The starting design is an 80-residue helical minibinder whose first two helices lie across a β-sheet of the target, a lipid/polyisoprenoid-binding YceI-like domain-containing protein from Pseudomonadota. All structures here are modeled, and every verdict on binding is a prediction drawn from those models, not a measurement.

Target sequence: MRYSINFMLVIILSTLGFSAPAWAGELIRAKGDFTVEIDFSTLSLTPVDENCLLTVEGVVNFTGTLEGIALARTRALALASCADVAALPPGSYEDIFTSAFEFAGKVNGQPIVADFTYRGRTALSGEIDAVLIPSNGLRGRLFVDAIVAAGGSYNGFLRIAKH

Starting design: SDDDEFMRIFKKIYKALEKVPSSKDLEKLKNEFYEAMLRFLDNDDDDEREELFKEVAEAFQKVVKGMSPENLKQFQAFLQ

Predicted structure:
Amino acid sequence: MRYSINFMLVIILSTLGFSAPAWAGELIRAKGDFTVEIDFSTLSLTPVDENCLLTVEGVVNFTGTLEGIALARTRALALASCADVAALPPGSYEDIFTSAFEFAGKVNGQPIVADFTYRGRTALSGEIDAVLIPSNGLRGRLFVDAIVAAGGSYNGFLRIAKH
Amino acid sequence: SDDDEFMRIFKKIYKALEKVPSSKDLEKLKNEFYEAMLRFLDNDDDDEREELFKEVAEAFQKVVKGMSPENLKQFQAFLQ
Repeated sequence: MRYSINFMLVIILSTLGFSAPAWAGELIRAKGDFTVEIDFSTLSLTPVDENCLLTVEGVVNFTGTLEGIALARTRALALASCADVAALPPGSYEDIFTSAFEFAGKVNGQPIVADFTYRGRTALSGEIDAVLIPSNGLRGRLFVDAIVAAGGSYNGFLRIAKH
Repeated sequence: SDDDEFMRIFKKIYKALEKVPSSKDLEKLKNEFYEAMLRFLDNDDDDEREELFKEVAEAFQKVVKGMSPENLKQFQAFLQ
């Protein structure tokens, strides 16, 4: 029964002259850049032993394969006291972070709304090693090299999801 | 964590694979490897995880076998 349904769909789509949508099955190589604007008025610091758990919001602007804007909400465990986090510029302490991105824009010119998890670590140099993991609208992995509070580059592969 | 270490290794592999000169056939093998990797990475079922990783390993072997000896040397150099 399921095979007969799938076979009927193949016949119908073929006889109607439709091809599979480009977003349905093609793996896209994705690369480009992004910039970060942190809204420090949203910064919240909570001491955790000798360290500091921070939350902060921002806006991320993508260029390249992704073109658009993401609203970002970040949680980070800074390997520094909250007093130091409050007093020192970004990149003065190591951290591990997870951000939720709500992206709206285009992927290869196609309008897409998608969510990403942006996870990684920040070194004392301010260098970020991270990954963007889509969860809605897209599937794939984007590898990130960035500078904290400034922006970076992404390079990976995406598929536009039906779900 | 172990997941973070795995992703760092995959990042190195991905960057090296994308630097190697490619062909239409090699691109197809690379895409099959990336898709096998996505199935493994997005898997929620511990009972299937070992089988999916075997598929990743097999797909990667096909990519390596799809390289000329010259391209393989370049790939190995990029991993250094």

On binder helix 1, M7, F10, K11 and Y14 surround target F143. On helix 2, Y34 and L38 rest against target F157, while L38 and L41 meet target R141. Salt bridges ring this patch: binder K11 and K15 reach the target's D129 and D145 between them, and binder D4, E18, E27, E35 and D42 pair with target arginines. Each candidate is built on and compared with the template, the best design so far.

Candidate 1 is D4->Q + Y14->D + K15->D. Binder D4 pairs with target R119, and K15 with target D145. Y14 lies against target F143, N155, G156 and F157, hydrogen bonding to N155 and the G156 backbone. Predicted binding is weaker, and the template stays. The model cannot place this binder reliably. Losing the ring and putting an acid opposite D145 are both plausible costs, but the edits cannot be separated.

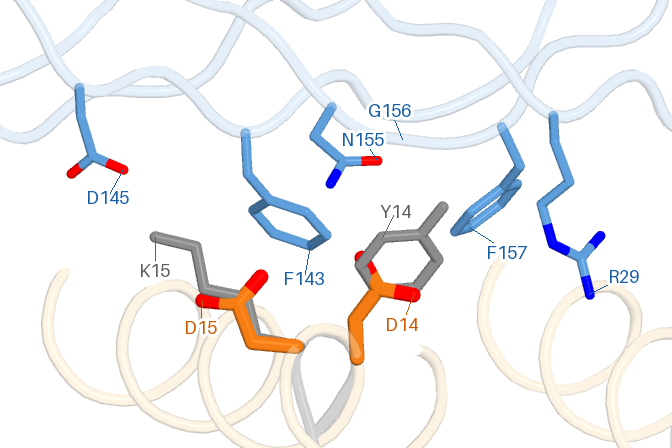
Y14->D and K15->D overlaid on the earlier pose near target F143, D145, N155 and F157, with old side chains gray, new ones orange and target residues blue. The close-ups each come from a single predicted structure, whose polar contacts are dashed; only those that persist from model to model count as bonds in the text.

Candidate 2 is S1->L + M7->E + E18->F. Binder S1 has no lasting contact, M7 leans on target R141 and F143, and E18 forms a salt bridge with target R29. The combination is predicted to strengthen binding and becomes the template. E7 stays against R141 and now pairs with its charge, F18 rests on target N155, and L1 remains free. Binder M37 reaches target F157 as F10 loosens its hold. The new salt bridge may contribute, though no edit is tested alone.

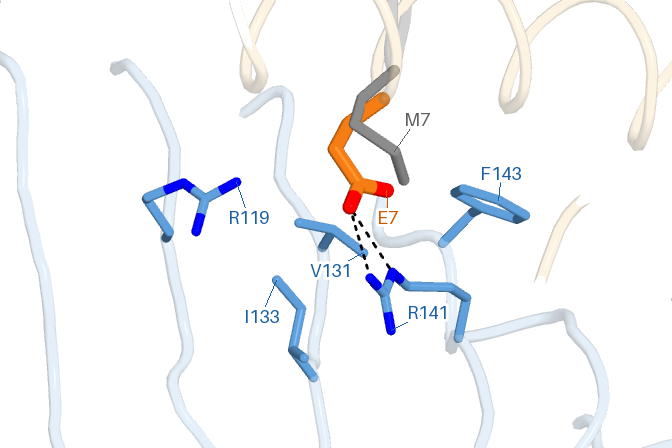
M7->E among target R119, V131, I133, R141 and F143.

Candidate 3 is Y34->F, which removes the hydroxyl from a helix 2 ring lying against target L27, R29 and F157. The edit is expected to hurt, so Y34 is kept. F34 touches the same residues, and the contacts do not explain the loss. A polar tip may simply suit a spot beside an arginine.

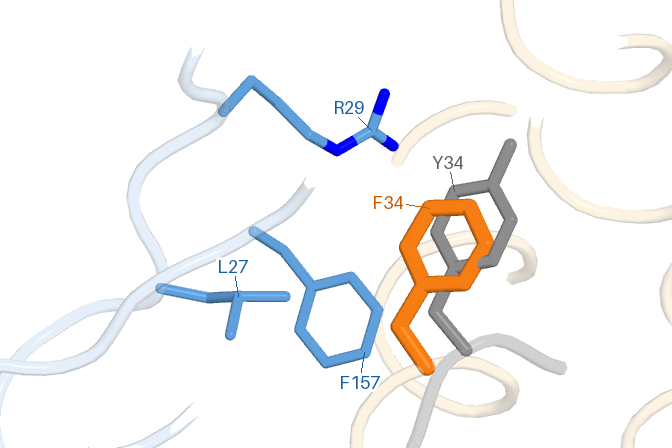
Y34->F beside target L27, R29 and F157.

Candidate 4 is E7->D + F18->H. Binder E7 is paired with target R141, and F18 sits against target N155. Predicted binding is about the same, and the template stands. D7 forms salt bridges with target R119 and R141 and touches V131, while H18 hydrogen bonds to N155. Binder D42 loses its bridge to R141. Either acid seems acceptable at position 7, unless the edits offset each other.

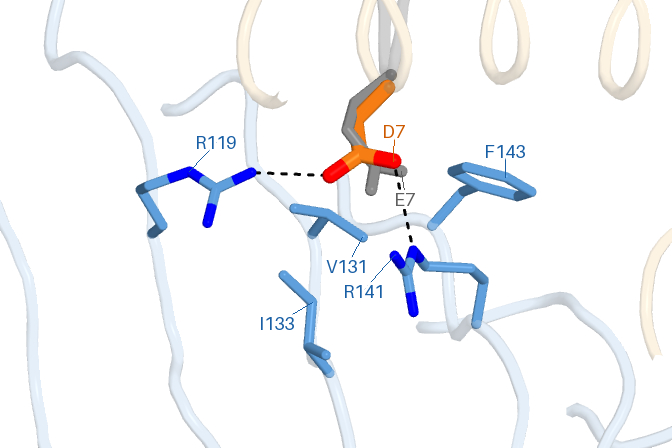
E7->D near target R119, V131 and R141.

Candidate 5 is F18->D, replacing the helix 1 ring that rests on target N155. Predicted binding is stronger, and D18 is carried forward. It hydrogen bonds to N155 and forms a salt bridge with target K31. The binder also shifts, bringing E58 on helix 3 against L16 and F18 in the target's hydrophobic N-terminal stretch. Histidine made a hydrogen bond to N155 with no net gain, so the charge pair with K31 is the likelier benefit.

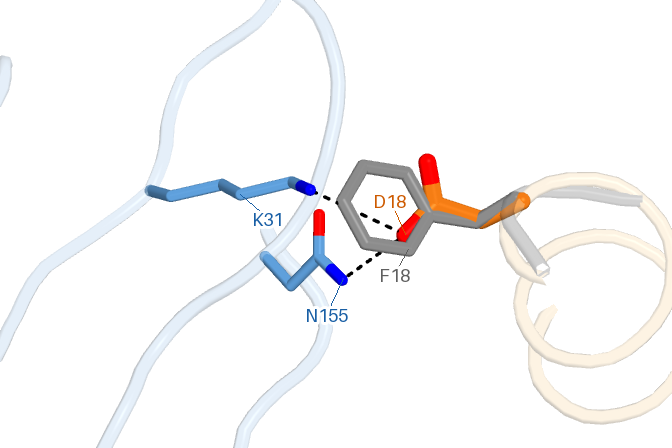
F18->D with target K31 and N155, the old binder overlaid on the new pose.

Candidate 6 is F10->R + A57->L. Binder F10 only grazes target F143, and A57 on helix 3 touches target I12. The pair is predicted to weaken binding sharply and is dropped. No dependable placement emerges. Arginine may be unwelcome beside the target's aromatic patch and its own arginines, or leucine may crowd the space alanine fitted.

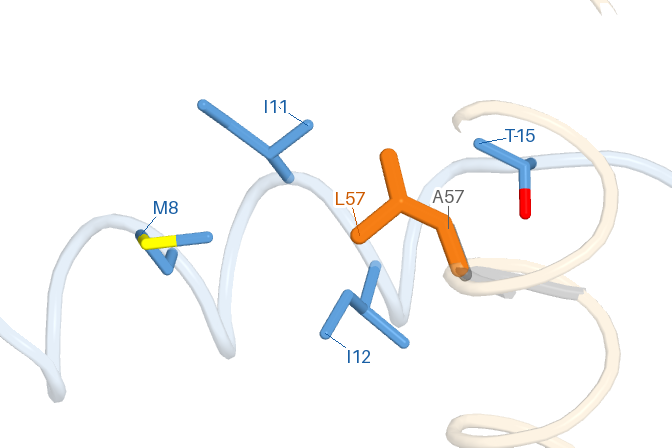
A57->L overlaid on the earlier pose, near target M8, I11, I12 and T15.

Candidate 7 is F10->I, again changing the helix 1 residue that brushes target F143. Predicted binding is essentially unchanged, and F10 stays. I10 settles against F143. With some repositioning, binder D18 gains a salt bridge to target R29 and D42 loses its bridge to target R141. Position 10 apparently accepts a hydrophobic side chain without a ring.

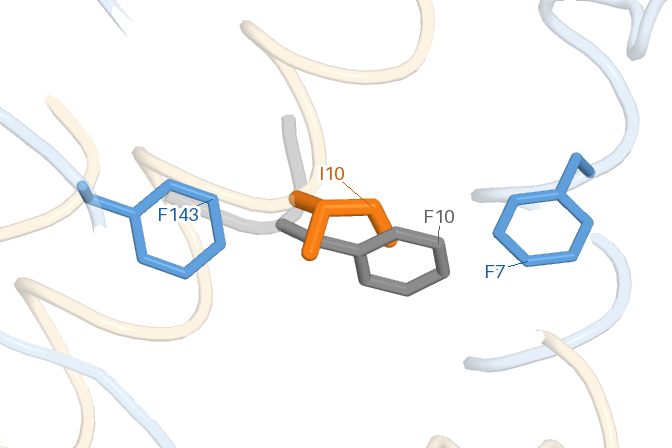
F10->I near target F7 and F143.

Candidate 8 is E7->F + A36->G. Binder E7 lies along target R141 and pairs with it, whereas A36 on helix 2 has no regular partner on the target. These edits are expected to hurt and are not kept. The binder moves, F7 touches target V131 in place of R141, and G36 makes no contact. The lost charge pair is one likely cost, and glycine may also destabilize the helix.

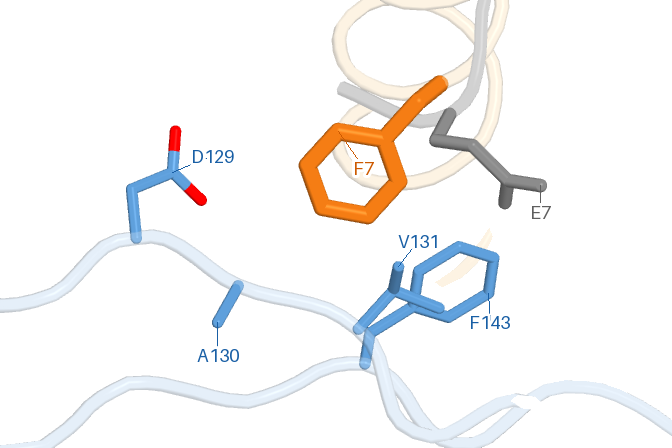
E7->F near target D129, A130, V131 and F143, the old binder overlaid on the new pose.

Candidate 9 is L38->Y, at the helix 2 position that sits over target G140 and F157. Predicted binding is much weaker, so leucine remains. Y38 keeps those neighbors and adds target W23 and R139, but the binder is displaced and its D42 parts from target R141. That bridge has been lost before without a net penalty. More likely, a large polar ring fits poorly where leucine nestles against the sheet.

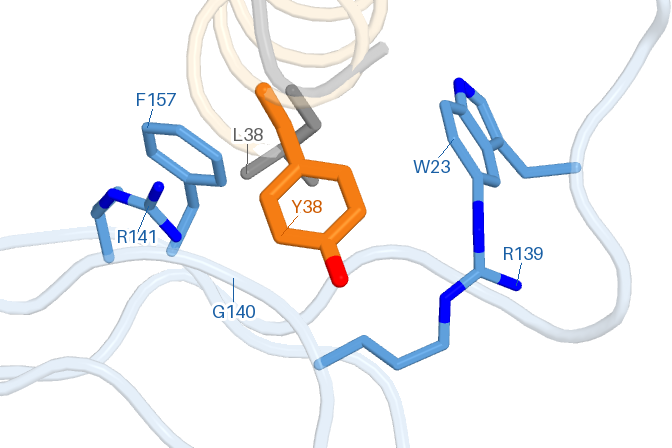
L38->Y among target W23, R139, G140, R141 and F157.

Candidate 10 is F53->L, on helix 3, where the ring touches target M8. The edit is expected to make little difference, and the template holds. L53 has no persistent contact, and a shift takes binder E58 away from target L16 and F18. These contacts with the N-terminal stretch seem to contribute little.

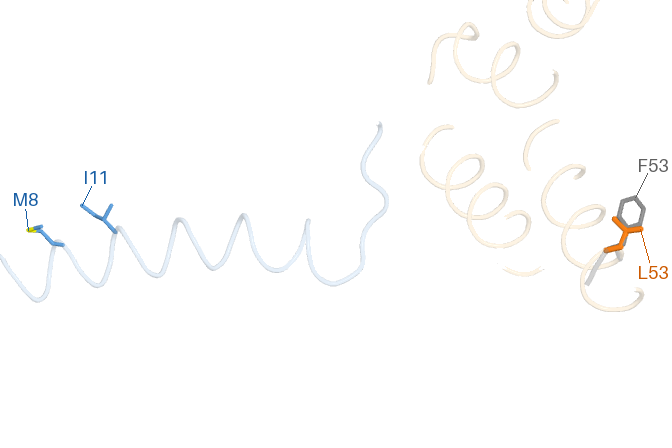
F53->L near target M8 and I11.

Candidate 11 is K62->R, exchanging a helix 3 lysine that just reaches target F18. Predicted binding stays level, and the edit is set aside. R62 finds no stable partner, and binder E58 slips off target L16 as the binder moves. Keeping the same charge at so peripheral a position probably changes little.

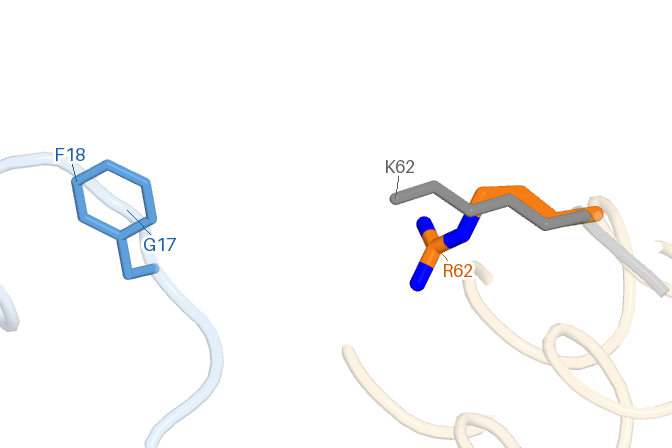
K62->R near target G17 and F18.

Candidate 12 is F53->M, another replacement for the ring against target M8. Predicted binding is comparable to that of the template, which is retained. M53 does not hold on to the target, while binder L38 gains contact with target R141 and E58 leaves target L16. As with leucine here, the contact with M8 looks dispensable.

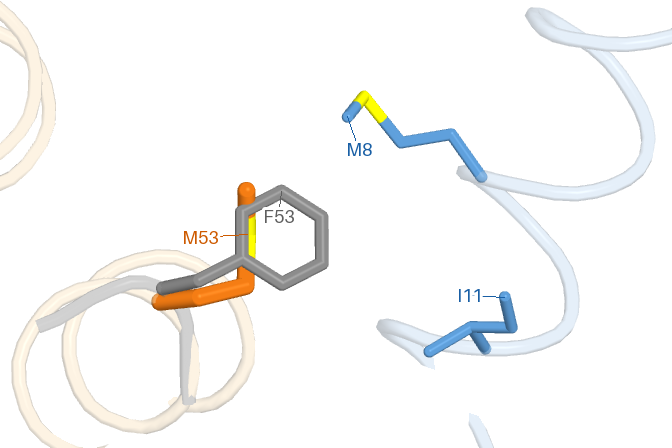
F53->M near target M8 and I11.

Candidate 13 is E5->D + Y14->L. Binder E5 pairs with target R2. Y14 spans target F143, N155, G156 and F157, with hydrogen bonds to N155 and the G156 backbone. The edits are expected to hurt badly and are discarded. D5 loses its partner, and L14 touches only F143 and N155, without hydrogen bonds. In the altered placement, binder E27 and N31 also lose their polar links to target R29. Tyrosine's reach and hydroxyl probably matter, although E5->D may share the cost.

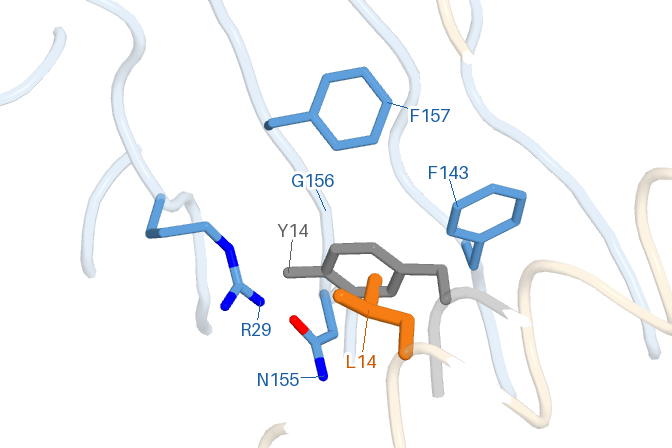
Y14->L near target R29, F143, N155, G156 and F157.

Candidate 14 is L38->H + E58->D + Q61->H. Binder L38 covers target G140 and F157, E58 touches target L16 and F18, and Q61 skims target I12, L13 and T15. Predicted binding is far weaker, leaving the template in place. H38 keeps leucine's neighbors, while D58 and H61 lose touch with the target. Since E58's contacts have proved expendable, a polar ring at position 38 is the leading suspect, though it is not isolated here.

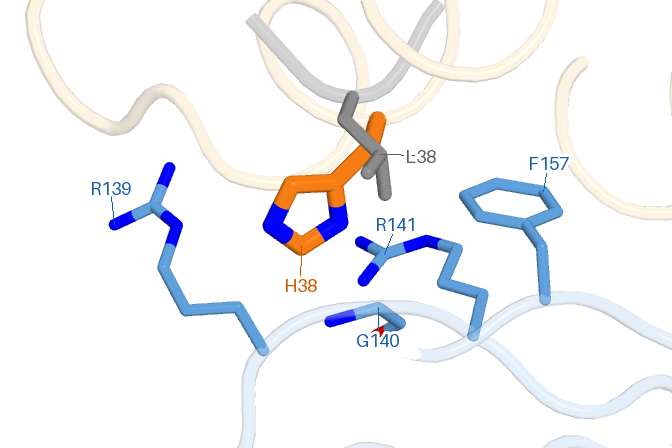
L38->H beside target R139, G140, R141 and F157.

Candidate 15 is K11->W + A59->Y. Binder K11 lies across target F143, forms salt bridges with D129 and D145, and hydrogen bonds to the V144 backbone. A59 on helix 3 is not engaged with the target. This pair is predicted to weaken binding greatly and is not adopted. The binder shifts, W11 retains only the F143 contact, and Y59 adds none. Tryptophan likely cannot replace a lysine whose chain covers a ring while its charged tip satisfies an acidic site. An effect of Y59 on the binder's fold is also possible.

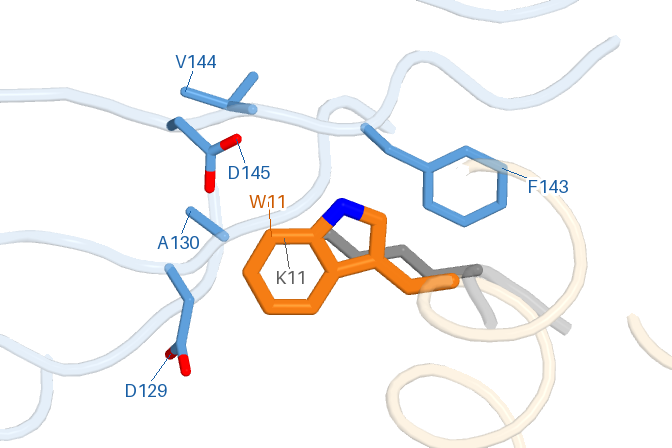
K11->W among target D129, A130, F143, V144 and D145.

Candidate 16 is L41->Y + L79->M. Binder L41 on helix 2 rests against target R141, and L79 on helix 4 lightly contacts target L9. Predicted binding is substantially weaker, and neither edit is kept. Y41 touches target R141 and F157, M79 is free, and the binder adopts a different pose. The added bulk at position 41 may prevent the earlier seating, but the edits are not tested separately.

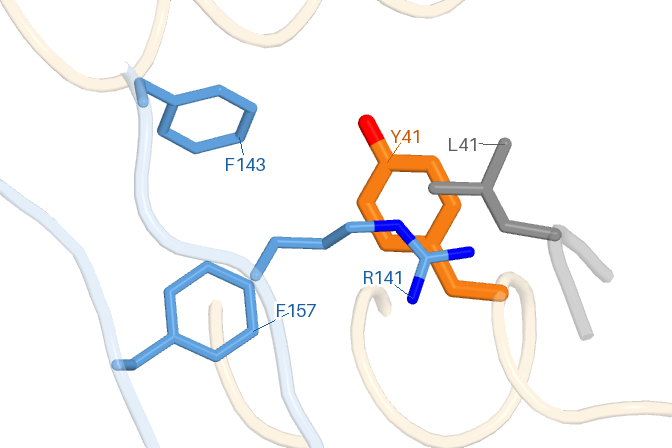
L41->Y near target R141, F143 and F157.

Candidate 17 is L38->V + R39->F, neighbors on helix 2. Binder L38 lies on target G140 and F157, and R39 on target W23. The edits are expected to hurt, so the template is unchanged. V38 keeps both contacts as the binder shifts, while F39 loses W23. Valine may fill the space less well and is a poorer helix former than leucine, but the loss of R39 could matter too.

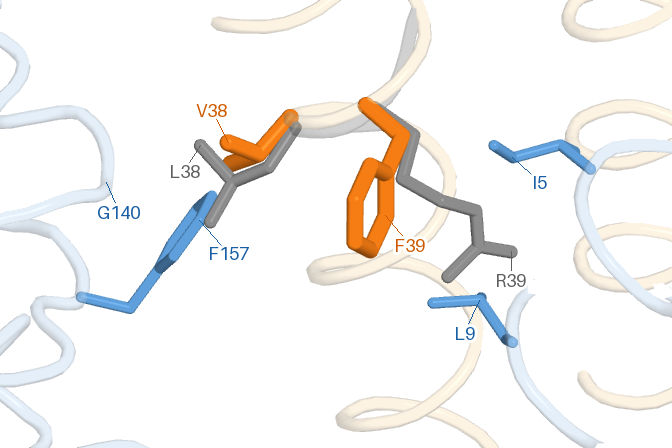
L38->V + R39->F with target I5, L9, G140 and F157, the old binder overlaid on the new pose.

Candidate 18 is L41->A + K62->Y. Binder L41 leans on target R141, and K62 is in marginal contact with target F18. Together they are expected to help, and this becomes the template. A41 only brushes R141, and Y62 has no consistent contact. The binder resettles, with E7 reaching target I133 and F10 lying against target R141 and F143, while M37 and E58 lose their contacts. A smaller residue at 41 may let helix 1 close onto the sheet, which would fit the result with tyrosine there. Still, neither edit can be credited alone.

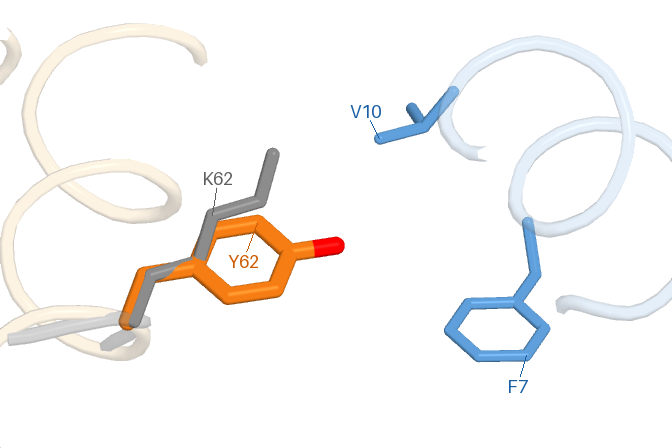
K62->Y near target F7 and V10, the old binder overlaid on the new pose.

Candidate 18 is the best design overall. It differs from the start by S1->L + M7->E + E18->D + L41->A + K62->Y, with position 18 passing through phenylalanine on the way. Its interface is modeled with confidence, and its predicted binding is far stronger than that of the starting design.

Final design: LDDDEFERIFKKIYKALDKVPSSKDLEKLKNEFYEAMLRFADNDDDDEREELFKEVAEAFQYVVKGMSPENLKQFQAFLQ

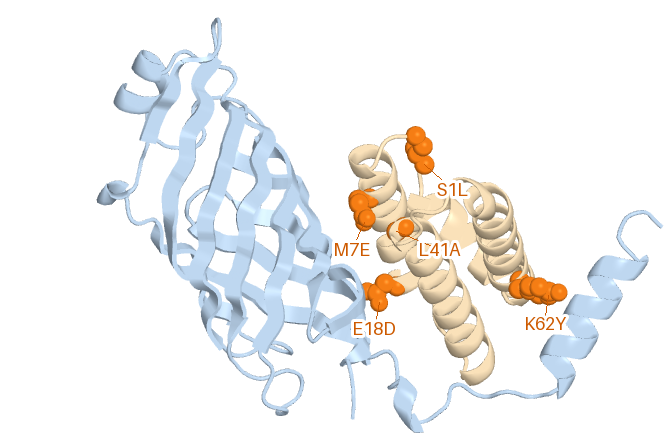
The final complex, with the target pale blue, the binder pale orange and side chains that differ from the start shown as orange spheres.

Against this target, the predictions favor a binder whose first two helices cover F143 and F157 and match the charges around them. At the center, they favor tyrosine at binder position 14 to span the sheet and bond to the G156 backbone, tyrosine over phenylalanine at 34, and leucine at 38 over target G140. Position 10 takes phenylalanine or isoleucine. A small residue at 41 appears preferable to a bulky one, though that evidence comes from paired edits.

Around the center, the predictions favor lysine at binder position 11 for target D129 and D145, an acid at 7 for target R141, and aspartate at 18 for target K31 and N155, the only gain traced to a single edit. Binder K15 stays paired with target D145, and D4, E27, E35 and D42 with target arginines, although their individual worth is untested.

The changes to avoid are polar rings at 38 and loss of the hydroxyl at 34. With less certainty, since other edits came with them, so are replacing Y14, trading the charge at 7 or 11 for an aromatic ring, and putting arginine at 10, valine at 38 or tyrosine at 41. Contacts between helix 3 and the target's N-terminal stretch come and go with little predicted effect, so the models favor concentrating on the fit to the sheet.